A valine stands out on one helix of the target, a hydrophobic side chain set next to an arginine and one turn from a glutamate. The target was a DUF4242 domain-containing protein from an unclassified Mesorhizobium, and the binder was a nanobody. All structures and outcomes described here were predicted by computation, and none was measured in an experiment.

Target sequence: MQKYIIERAIPKVGTFEREQLREASRVSNTVLAELGPEIQWVESFVAEDKTFCVYLAKDEEIIQRHAKMSGFPATKITQVKRLFDPTTAHAGA

Starting nanobody: QVQLQESGGGLVQPGGSLRLSCAASGTTFSSNLVGWYRQAPGKERELVASIFTDGYTFYAESVEGRFTISRDNVKNTLYLQMNSLKPEDTAMYYCRDDYSTSWGQGTQVTVSS

Modelled complex:
Amino acid sequence: MQKYIIERAIPKVGTFEREQLREASRVSNTVLAELGPEIQWVESFVAEDKTFCVYLAKDEEIIQRHAKMSGFPATKITQVKRLFDPTTAHAGA
Amino acid sequence: QVQLQESGGGLVQPGGSLRLSCAASGTTFSSNLVGWYRQAPGKERELVASIFTDGYTFYAESVEGRFTISRDNVKNTLYLQMNSLKPEDTAMYYCRDDYSTSWGQGTQVTVSS
Repeated sequence: MQKYIIERAIPKVGTFEREQLREASRVSNTVLAELGPEIQWVESFVAEDKTFCVYLAKDEEIIQRHAKMSGFPATKITQVKRLFDPTTAHAGA
Repeated sequence: QVQLQESGGGLVQPGGSLRLSCAASGTTFSSNLVGWYRQAPGKERELVASIFTDGYTFYAESVEGRFTISRDNVKNTLYLQMNSLKPEDTAMYYCRDDYSTSWGQGTQVTVSS
């Protein structure tokens, strides 16, 4: 499976409180259960008017299917090729 | 036992309008995220519109500006006003809240010239 970052344009999503995020999460989880193991939601970062959602998925197509079924837009889908962090400066990291 | 009854579908020409209704028993729409979904033959079911418990509304990109979701909490009824209908809106339409585990029979919308 590949890692993706999905940007979702959702006006005023930064004002969602815990209850609204719970409602949205429940919708997403229902769709993920219907699609099966080739897509997994890792986490989402909520900005003022968009989210950045981290997914593991077989391909971009299943991410688009999730977006259509859930209604949460997949405004931009970016495949993650590599990760690096401060420890990458070390040999053997 | 939750029961959902969709109605208001039919055959309409492109550019026409329809208003769908969904009456519910065994659940309270005002307490849950509720929405309209659709499924065309050979395609997966997709969300059309939803309304959160606080009234925030969400629309699929393909229907935004043309469809309006609303609910009547006294009648426990969900509505979908569909304007400027296109052939690609042809599908079976279902209502559902976010806790339901099954789908009703739906109401057919056919947009054809």

That valine is target Val27. Numbering is sequential along each chain and follows no antibody scheme.

## Design 1: L33F and T53F

L33F in CDR1 and T53F in CDR2 added aromatic rings to the starting nanobody, which had no reliable placement on the target and hence no assignable contacts. Predicted affinity was lower. The variant had no dependable pose either, leaving the loss unexplained.

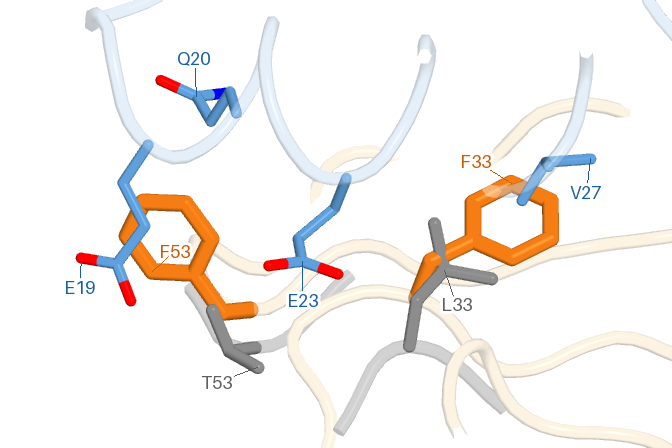
L33F and T53F are shown with target Glu19, Gln20, Glu23 and Val27, with old side chains in gray, new ones in orange and target residues in blue. Each close-up shows one of several predicted models, with close polar atoms joined by dashes; the discussion ignores those that don't recur across predictions.

## Design 2: F52N

F52N exchanged a CDR2 ring, whose partners were unknown, for a small amide. The calculation disfavored it. The binding mode stayed uncertain, though the loss of hydrophobic surface may have mattered.

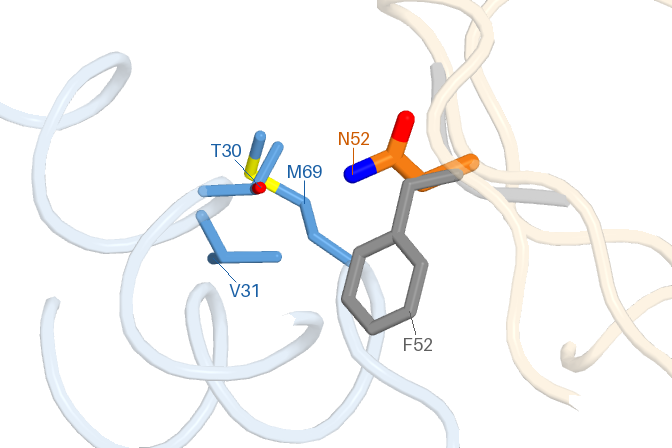
F52N is shown with target Thr30, Val31 and Met69, the old binder superposed on the new pose.

## Design 3: F52V and D54H

F52V and D54H altered two CDR2 residues of the starting nanobody, again with no established contacts. This design ranked worse. No trustworthy complex emerged, and the effects of the two substitutions could not be separated.

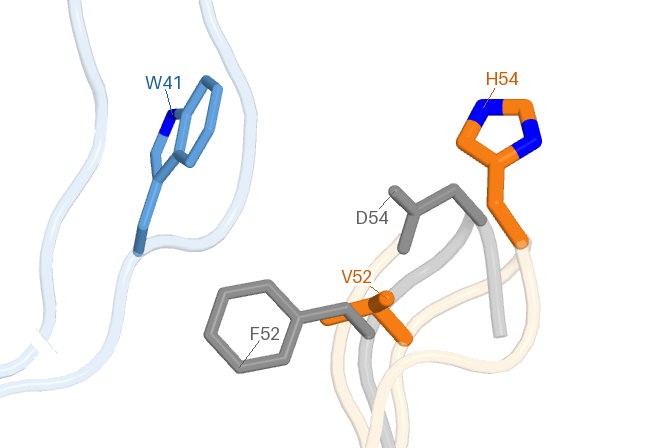
F52V and D54H appear with target Trp41, the old binder laid onto the new pose.

## Design 4: Y56W and R96T

Y56W enlarged a CDR2 aromatic and R96T removed a positive charge from CDR3, at positions with no known partners. Computed binding went down. The placement was still too uncertain to suggest why, and the starting nanobody remained the running best.

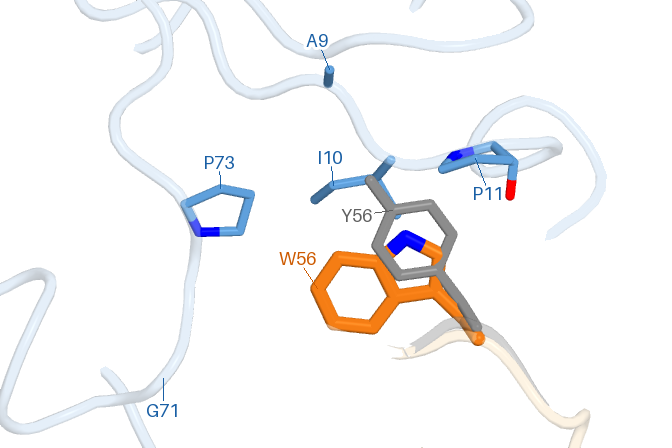
Y56W is shown with target Ile10, Pro11, Gly71 and Pro73, the old binder superposed on the new pose.

## Design 5: D98F

D98F replaced a CDR3 aspartate, which had no defined contacts, with phenylalanine. Predicted affinity was far higher, and this became the running best. The nanobody now took up a well-defined position, with its Phe98 against target Val27. A ring can bury a valine's methyl groups without the cost of desolvating a carboxylate, which probably gave the complex an anchor.

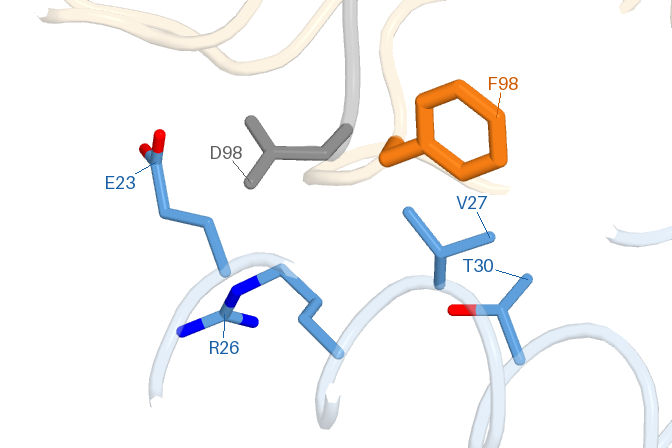
D98F is shown with target Glu23, Arg26, Val27 and Thr30.

## Design 6: F98V

F98V put a small branched side chain in place of the ring that lay on target Val27. The design ranked far worse, so Phe98 stayed. The defined pose was lost, suggesting that hydrophobicity alone was insufficient and that the ring's reach or breadth mattered.

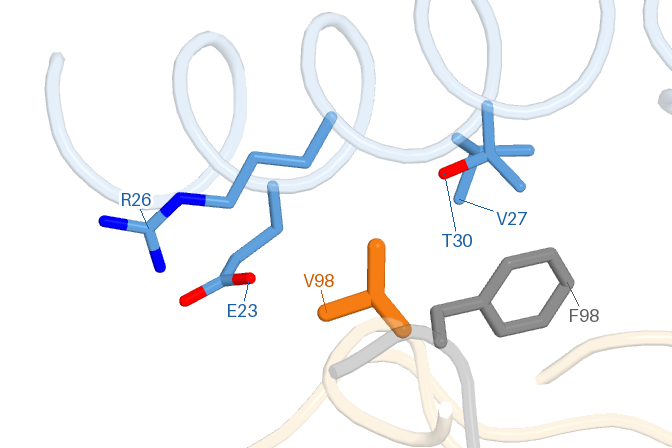
F98V appears with target Glu23, Arg26, Val27 and Thr30.

## Design 7: S31K and Y99R

S31K and Y99R added positive charge to CDR1 and CDR3. Binder Ser31 had no persistent partner, whereas Tyr99 hydrogen-bonded to target Glu23 and lay against target Arg26. The pair was disfavored by the calculation and dropped. Lys31 found no lasting contact, and Arg99 sat close to target Arg26. Repulsion between the arginines was a plausible cause, although Y99R was not tried alone.

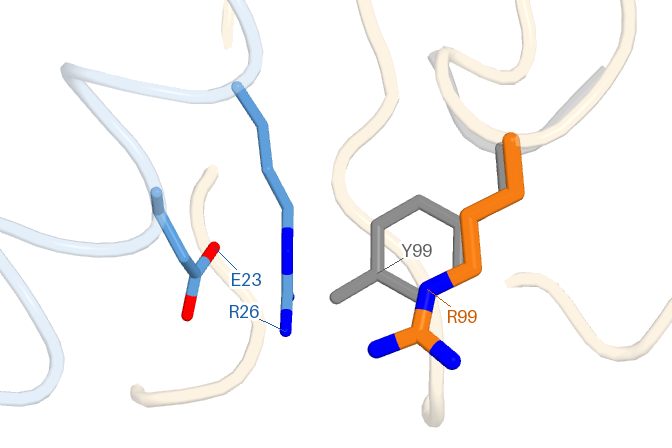
Y99R is shown with target Glu23 and Arg26.

## Design 8: N32H and L33V

N32H and L33V changed neighboring CDR1 residues. Asn32 made no consistent contact, while Leu33 rested on target Glu23, Arg26 and Val27. Computed binding went up, and both substitutions entered the running best.

His32 was likewise unengaged, and Val33 kept target Glu23 and Val27 but gave up Arg26. In CDR2, Phe52 now reached target Phe72, and Tyr56 met target Ile10 and hydrogen-bonded to the backbone of target Pro11. Binder Tyr99 lost its hydrogen bond to Glu23. The shorter valine may have let CDR2 settle against the target's loops, but the credit belonged to the pair.

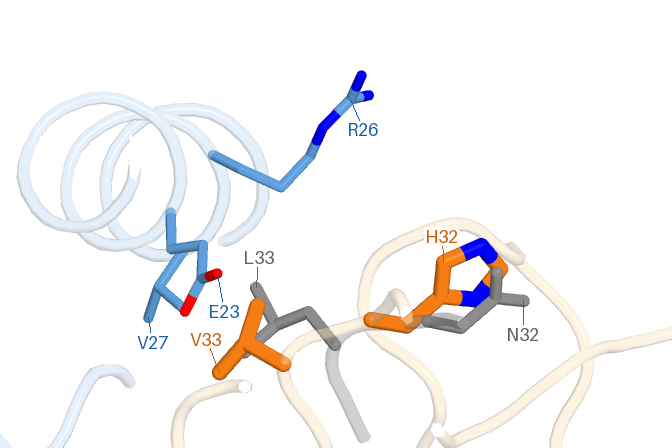
N32H and L33V are shown with target Glu23, Arg26 and Val27.

## Design 9: F52Y

F52Y added a hydroxyl to the ring nestled among target Gln20, Glu23, Ala24 and Phe72. Predicted affinity was much lower, and the nanobody could no longer be placed reliably. The ring's tip probably occupied a snug, nonpolar spot with neither room nor a hydrogen-bonding partner for a hydroxyl.

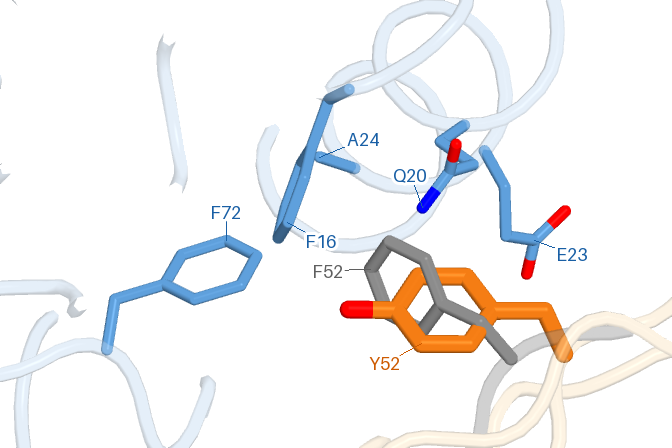
F52Y appears among target Phe16, Gln20, Glu23, Ala24 and Phe72.

## Design 10: V33I and F52Y

V33I lengthened the side chain touching target Glu23 and Val27, and F52Y again modified the ring lying between that helix and target Phe72. The calculation strongly disfavored the combination, which had no settled pose. The tyrosine alone had been enough for a large loss, and isoleucine did not rescue it.

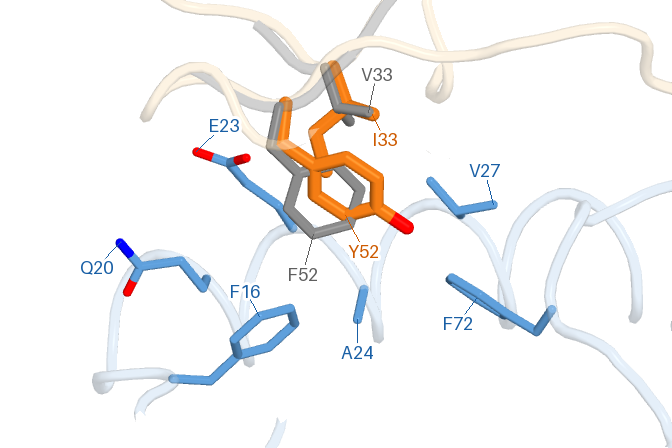
V33I and F52Y are laid onto the earlier pose, with target Gln20, Glu23, Ala24, Val27 and Phe72.

## Design 11: D54Y

D54Y put a large aromatic in place of the aspartate that touched and hydrogen-bonded to target Gln20. Computed binding fell sharply. Tyr54 lay on target Glu19 instead, while binder Phe52 lost target Gln20 and binder Tyr56 lost target Ile10. A new hydrogen bond from the Phe98 backbone to target Thr30 did not compensate. The extra bulk seemed to have partly unseated CDR2.

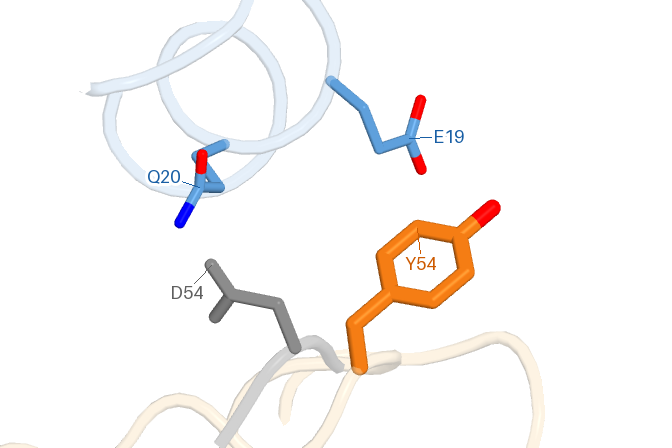
D54Y is shown with target Glu19 and Gln20.

## Design 12: T53V and F98G

T53V removed the hydroxyl of a threonine that lay against target Glu23 and hydrogen-bonded to it through side chain and backbone. F98G deleted the ring covering target Val27 and Thr30. The result ranked far worse and had no credible placement. Given the behavior of F98V, losing the ring could have accounted for this, so the cost of T53V remained unknown.

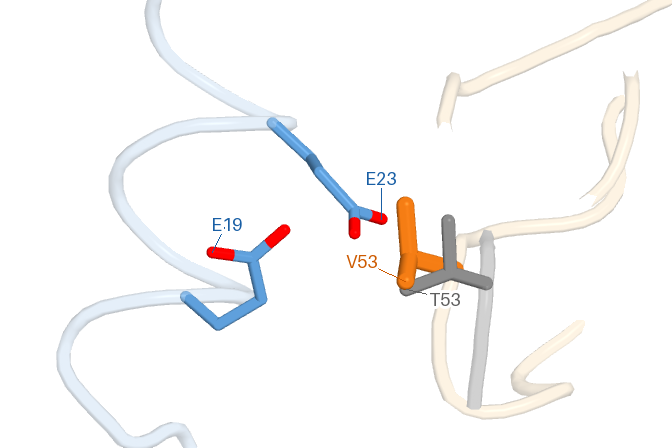
T53V is laid onto the earlier pose beside target Glu19 and Glu23.

## Design 13: T53H and D54Q

T53H and D54Q enlarged the residues hydrogen-bonded to target Glu23 and Gln20, respectively. Predicted affinity was far lower. His53 kept only the backbone hydrogen bond to Glu23, and Gln54 lay against target Glu19. The nanobody shifted, separating its Phe52 from target Phe72 and breaking Tyr56's contacts with target Ile10 and the Pro11 backbone. The resemblance to D54Y hinted that length at position 54 was the trouble, though histidine may have contributed.

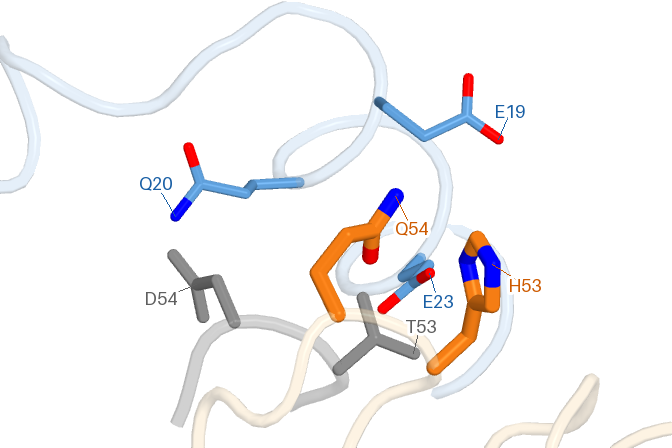
T53H and D54Q appear with target Glu19, Gln20 and Glu23.

## Design 14: F52L and R96K

F52L replaced the ring contacting target Gln20, Glu23, Ala24 and Phe72, and R96K altered the residue salt-bridged to target Glu34. Computed binding dropped steeply, and no clear pose survived. Hydrophobicity and charge were both conserved, so shape probably mattered, whether that of the flat ring, the guanidinium group or both.

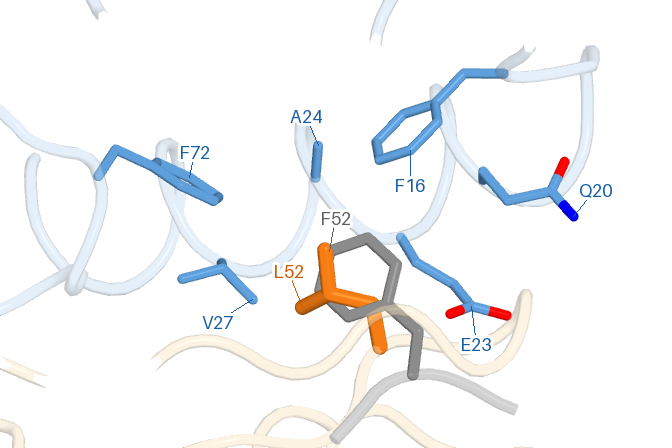
F52L is laid onto the earlier pose among target Phe16, Gln20, Glu23, Ala24, Val27 and Phe72.

## Design 15: T53R

T53R put a long cation in place of the threonine hydrogen-bonded to target Glu23. Predicted affinity was essentially unchanged, and the running best kept Thr53. Arg53 preserved the backbone hydrogen bond and formed a salt bridge with target Glu19. That gain was perhaps offset by the lost side-chain hydrogen bond and by binder Asp54 now lying near the like-charged Glu23.

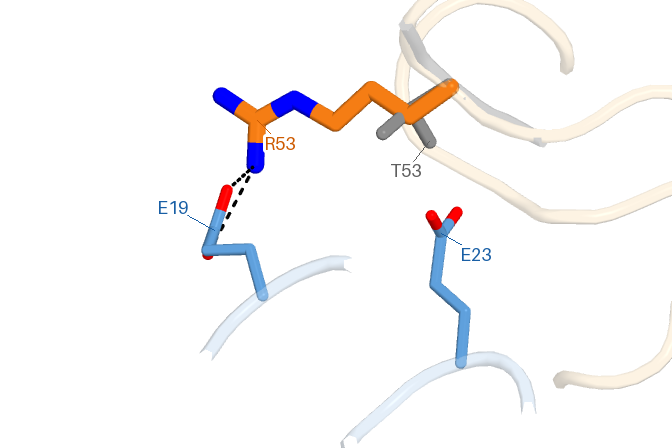
T53R is shown with target Glu19 and Glu23.

## Design 16: Y56R

Y56R replaced the tyrosine that lay against target Ile10 and Phe16 and hydrogen-bonded to the Pro11 backbone. It was heavily disfavored by the calculation, and the binding mode became uncertain. Arginine can donate hydrogen bonds, but a flexible, charged chain was presumably a poor replacement for a ring on this nonpolar patch.

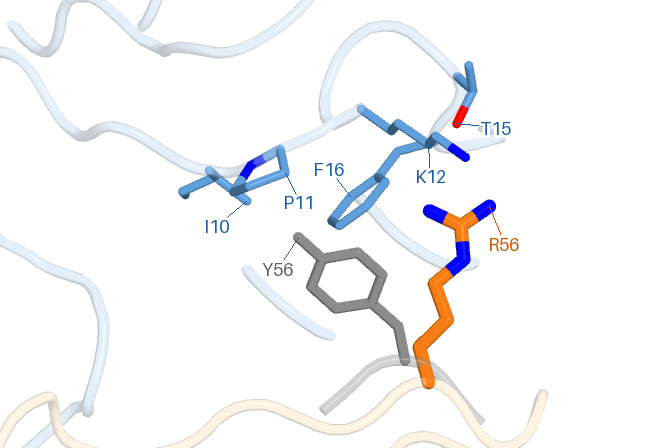
Y56R appears with target Ile10, Pro11, Lys12, Thr15 and Phe16.

## Design 17: V33F and D54P

V33F enlarged the residue resting on target Glu23 and Val27, and D54P replaced the hydrogen-bonding partner of target Gln20. The design ranked far worse, with no dependable pose. The ring may have crowded the target helix, or proline may have distorted CDR2.

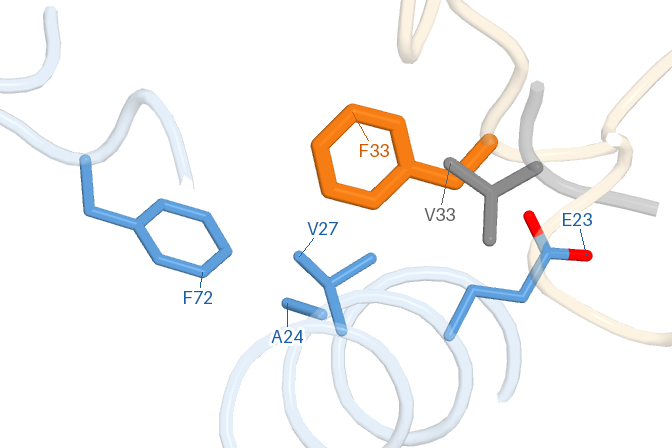
V33F is shown with target Glu23, Ala24, Val27 and Phe72.

## Design 18: D54N and T101N

D54N neutralized the aspartate hydrogen-bonded to target Gln20, and T101N changed a CDR3 residue with no regular partner. Predicted affinity was higher, and both substitutions were kept. Asn54 still lay against Gln20, though without the hydrogen bond, and Asn101 only grazed target Thr30 and Glu34. Removing a negative charge near target Glu19 and Glu23 without adding bulk may have helped, but neither substitution was tried alone and the contacts offered no clear explanation.

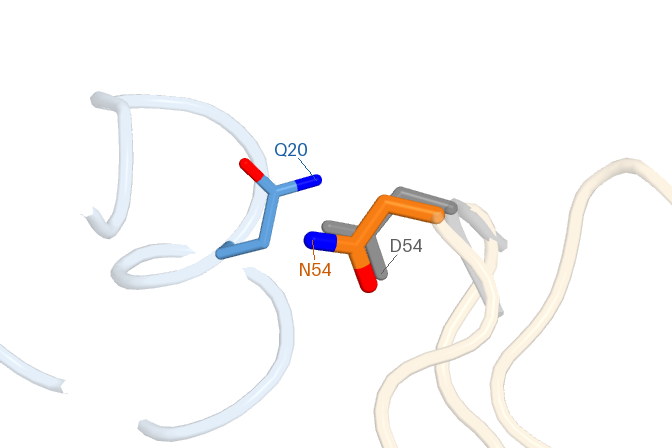
D54N is shown with target Gln20.

## What the target wants

Design 18 was the best overall. It carried N32H, L33V, D54N, D98F and T101N, ranked far better than the start and had a confidently predicted interface.

Final nanobody: QVQLQESGGGLVQPGGSLRLSCAASGTTFSSHVVGWYRQAPGKERELVASIFTNGYTFYAESVEGRFTISRDNVKNTLYLQMNSLKPEDTAMYYCRDFYSNSWGQGTQVTVSS

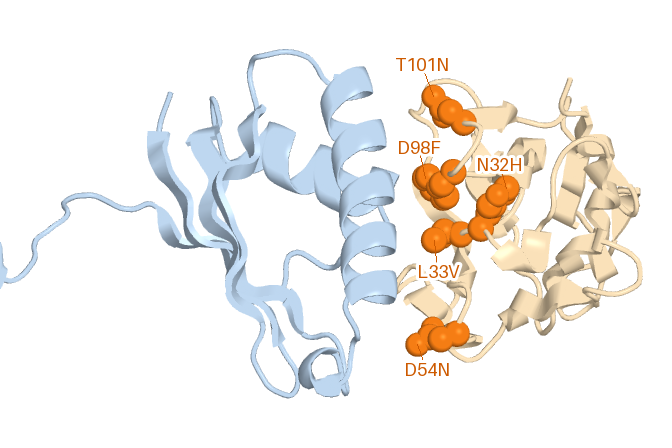
The whole final complex is shown with the target in pale blue, the binder in pale orange and the side chains that differ from the start as orange spheres.

The predictions favored aromatic rings fitted to the target's nonpolar patches. Binder Phe98 covered target Val27, Phe52 lay between the helix around target Ala24 and target Phe72, and Tyr56 spanned target Ile10, Pro11 and Phe16 while hydrogen-bonding to the backbone. Single substitutions at each of these positions caused large computed losses. Around the rings, the favored designs had compact side chains: valine at 33 and asparagine at 54, each introduced as part of a pair. Position 53 accepted threonine or arginine, both of which kept the backbone hydrogen bond to target Glu23.

In CDR3, Arg96 formed a salt bridge with target Glu34, and Tyr99 lay on target Arg26. Other contacts were modelled but never varied. Binder Phe58 touched target Ile10 and Phe72, while in the framework Tyr37 engaged target Met69, Glu44 paired with target Arg65, and Leu47 met the target's Lys68 backbone, Ser70 and Gly71.

The calculations argued against a small residue at binder position 98, even an added hydroxyl on Phe52, bulk at 54 and arginine at 56. Less certainly, they also disfavored larger residues at 33 and a positive charge facing target Arg26.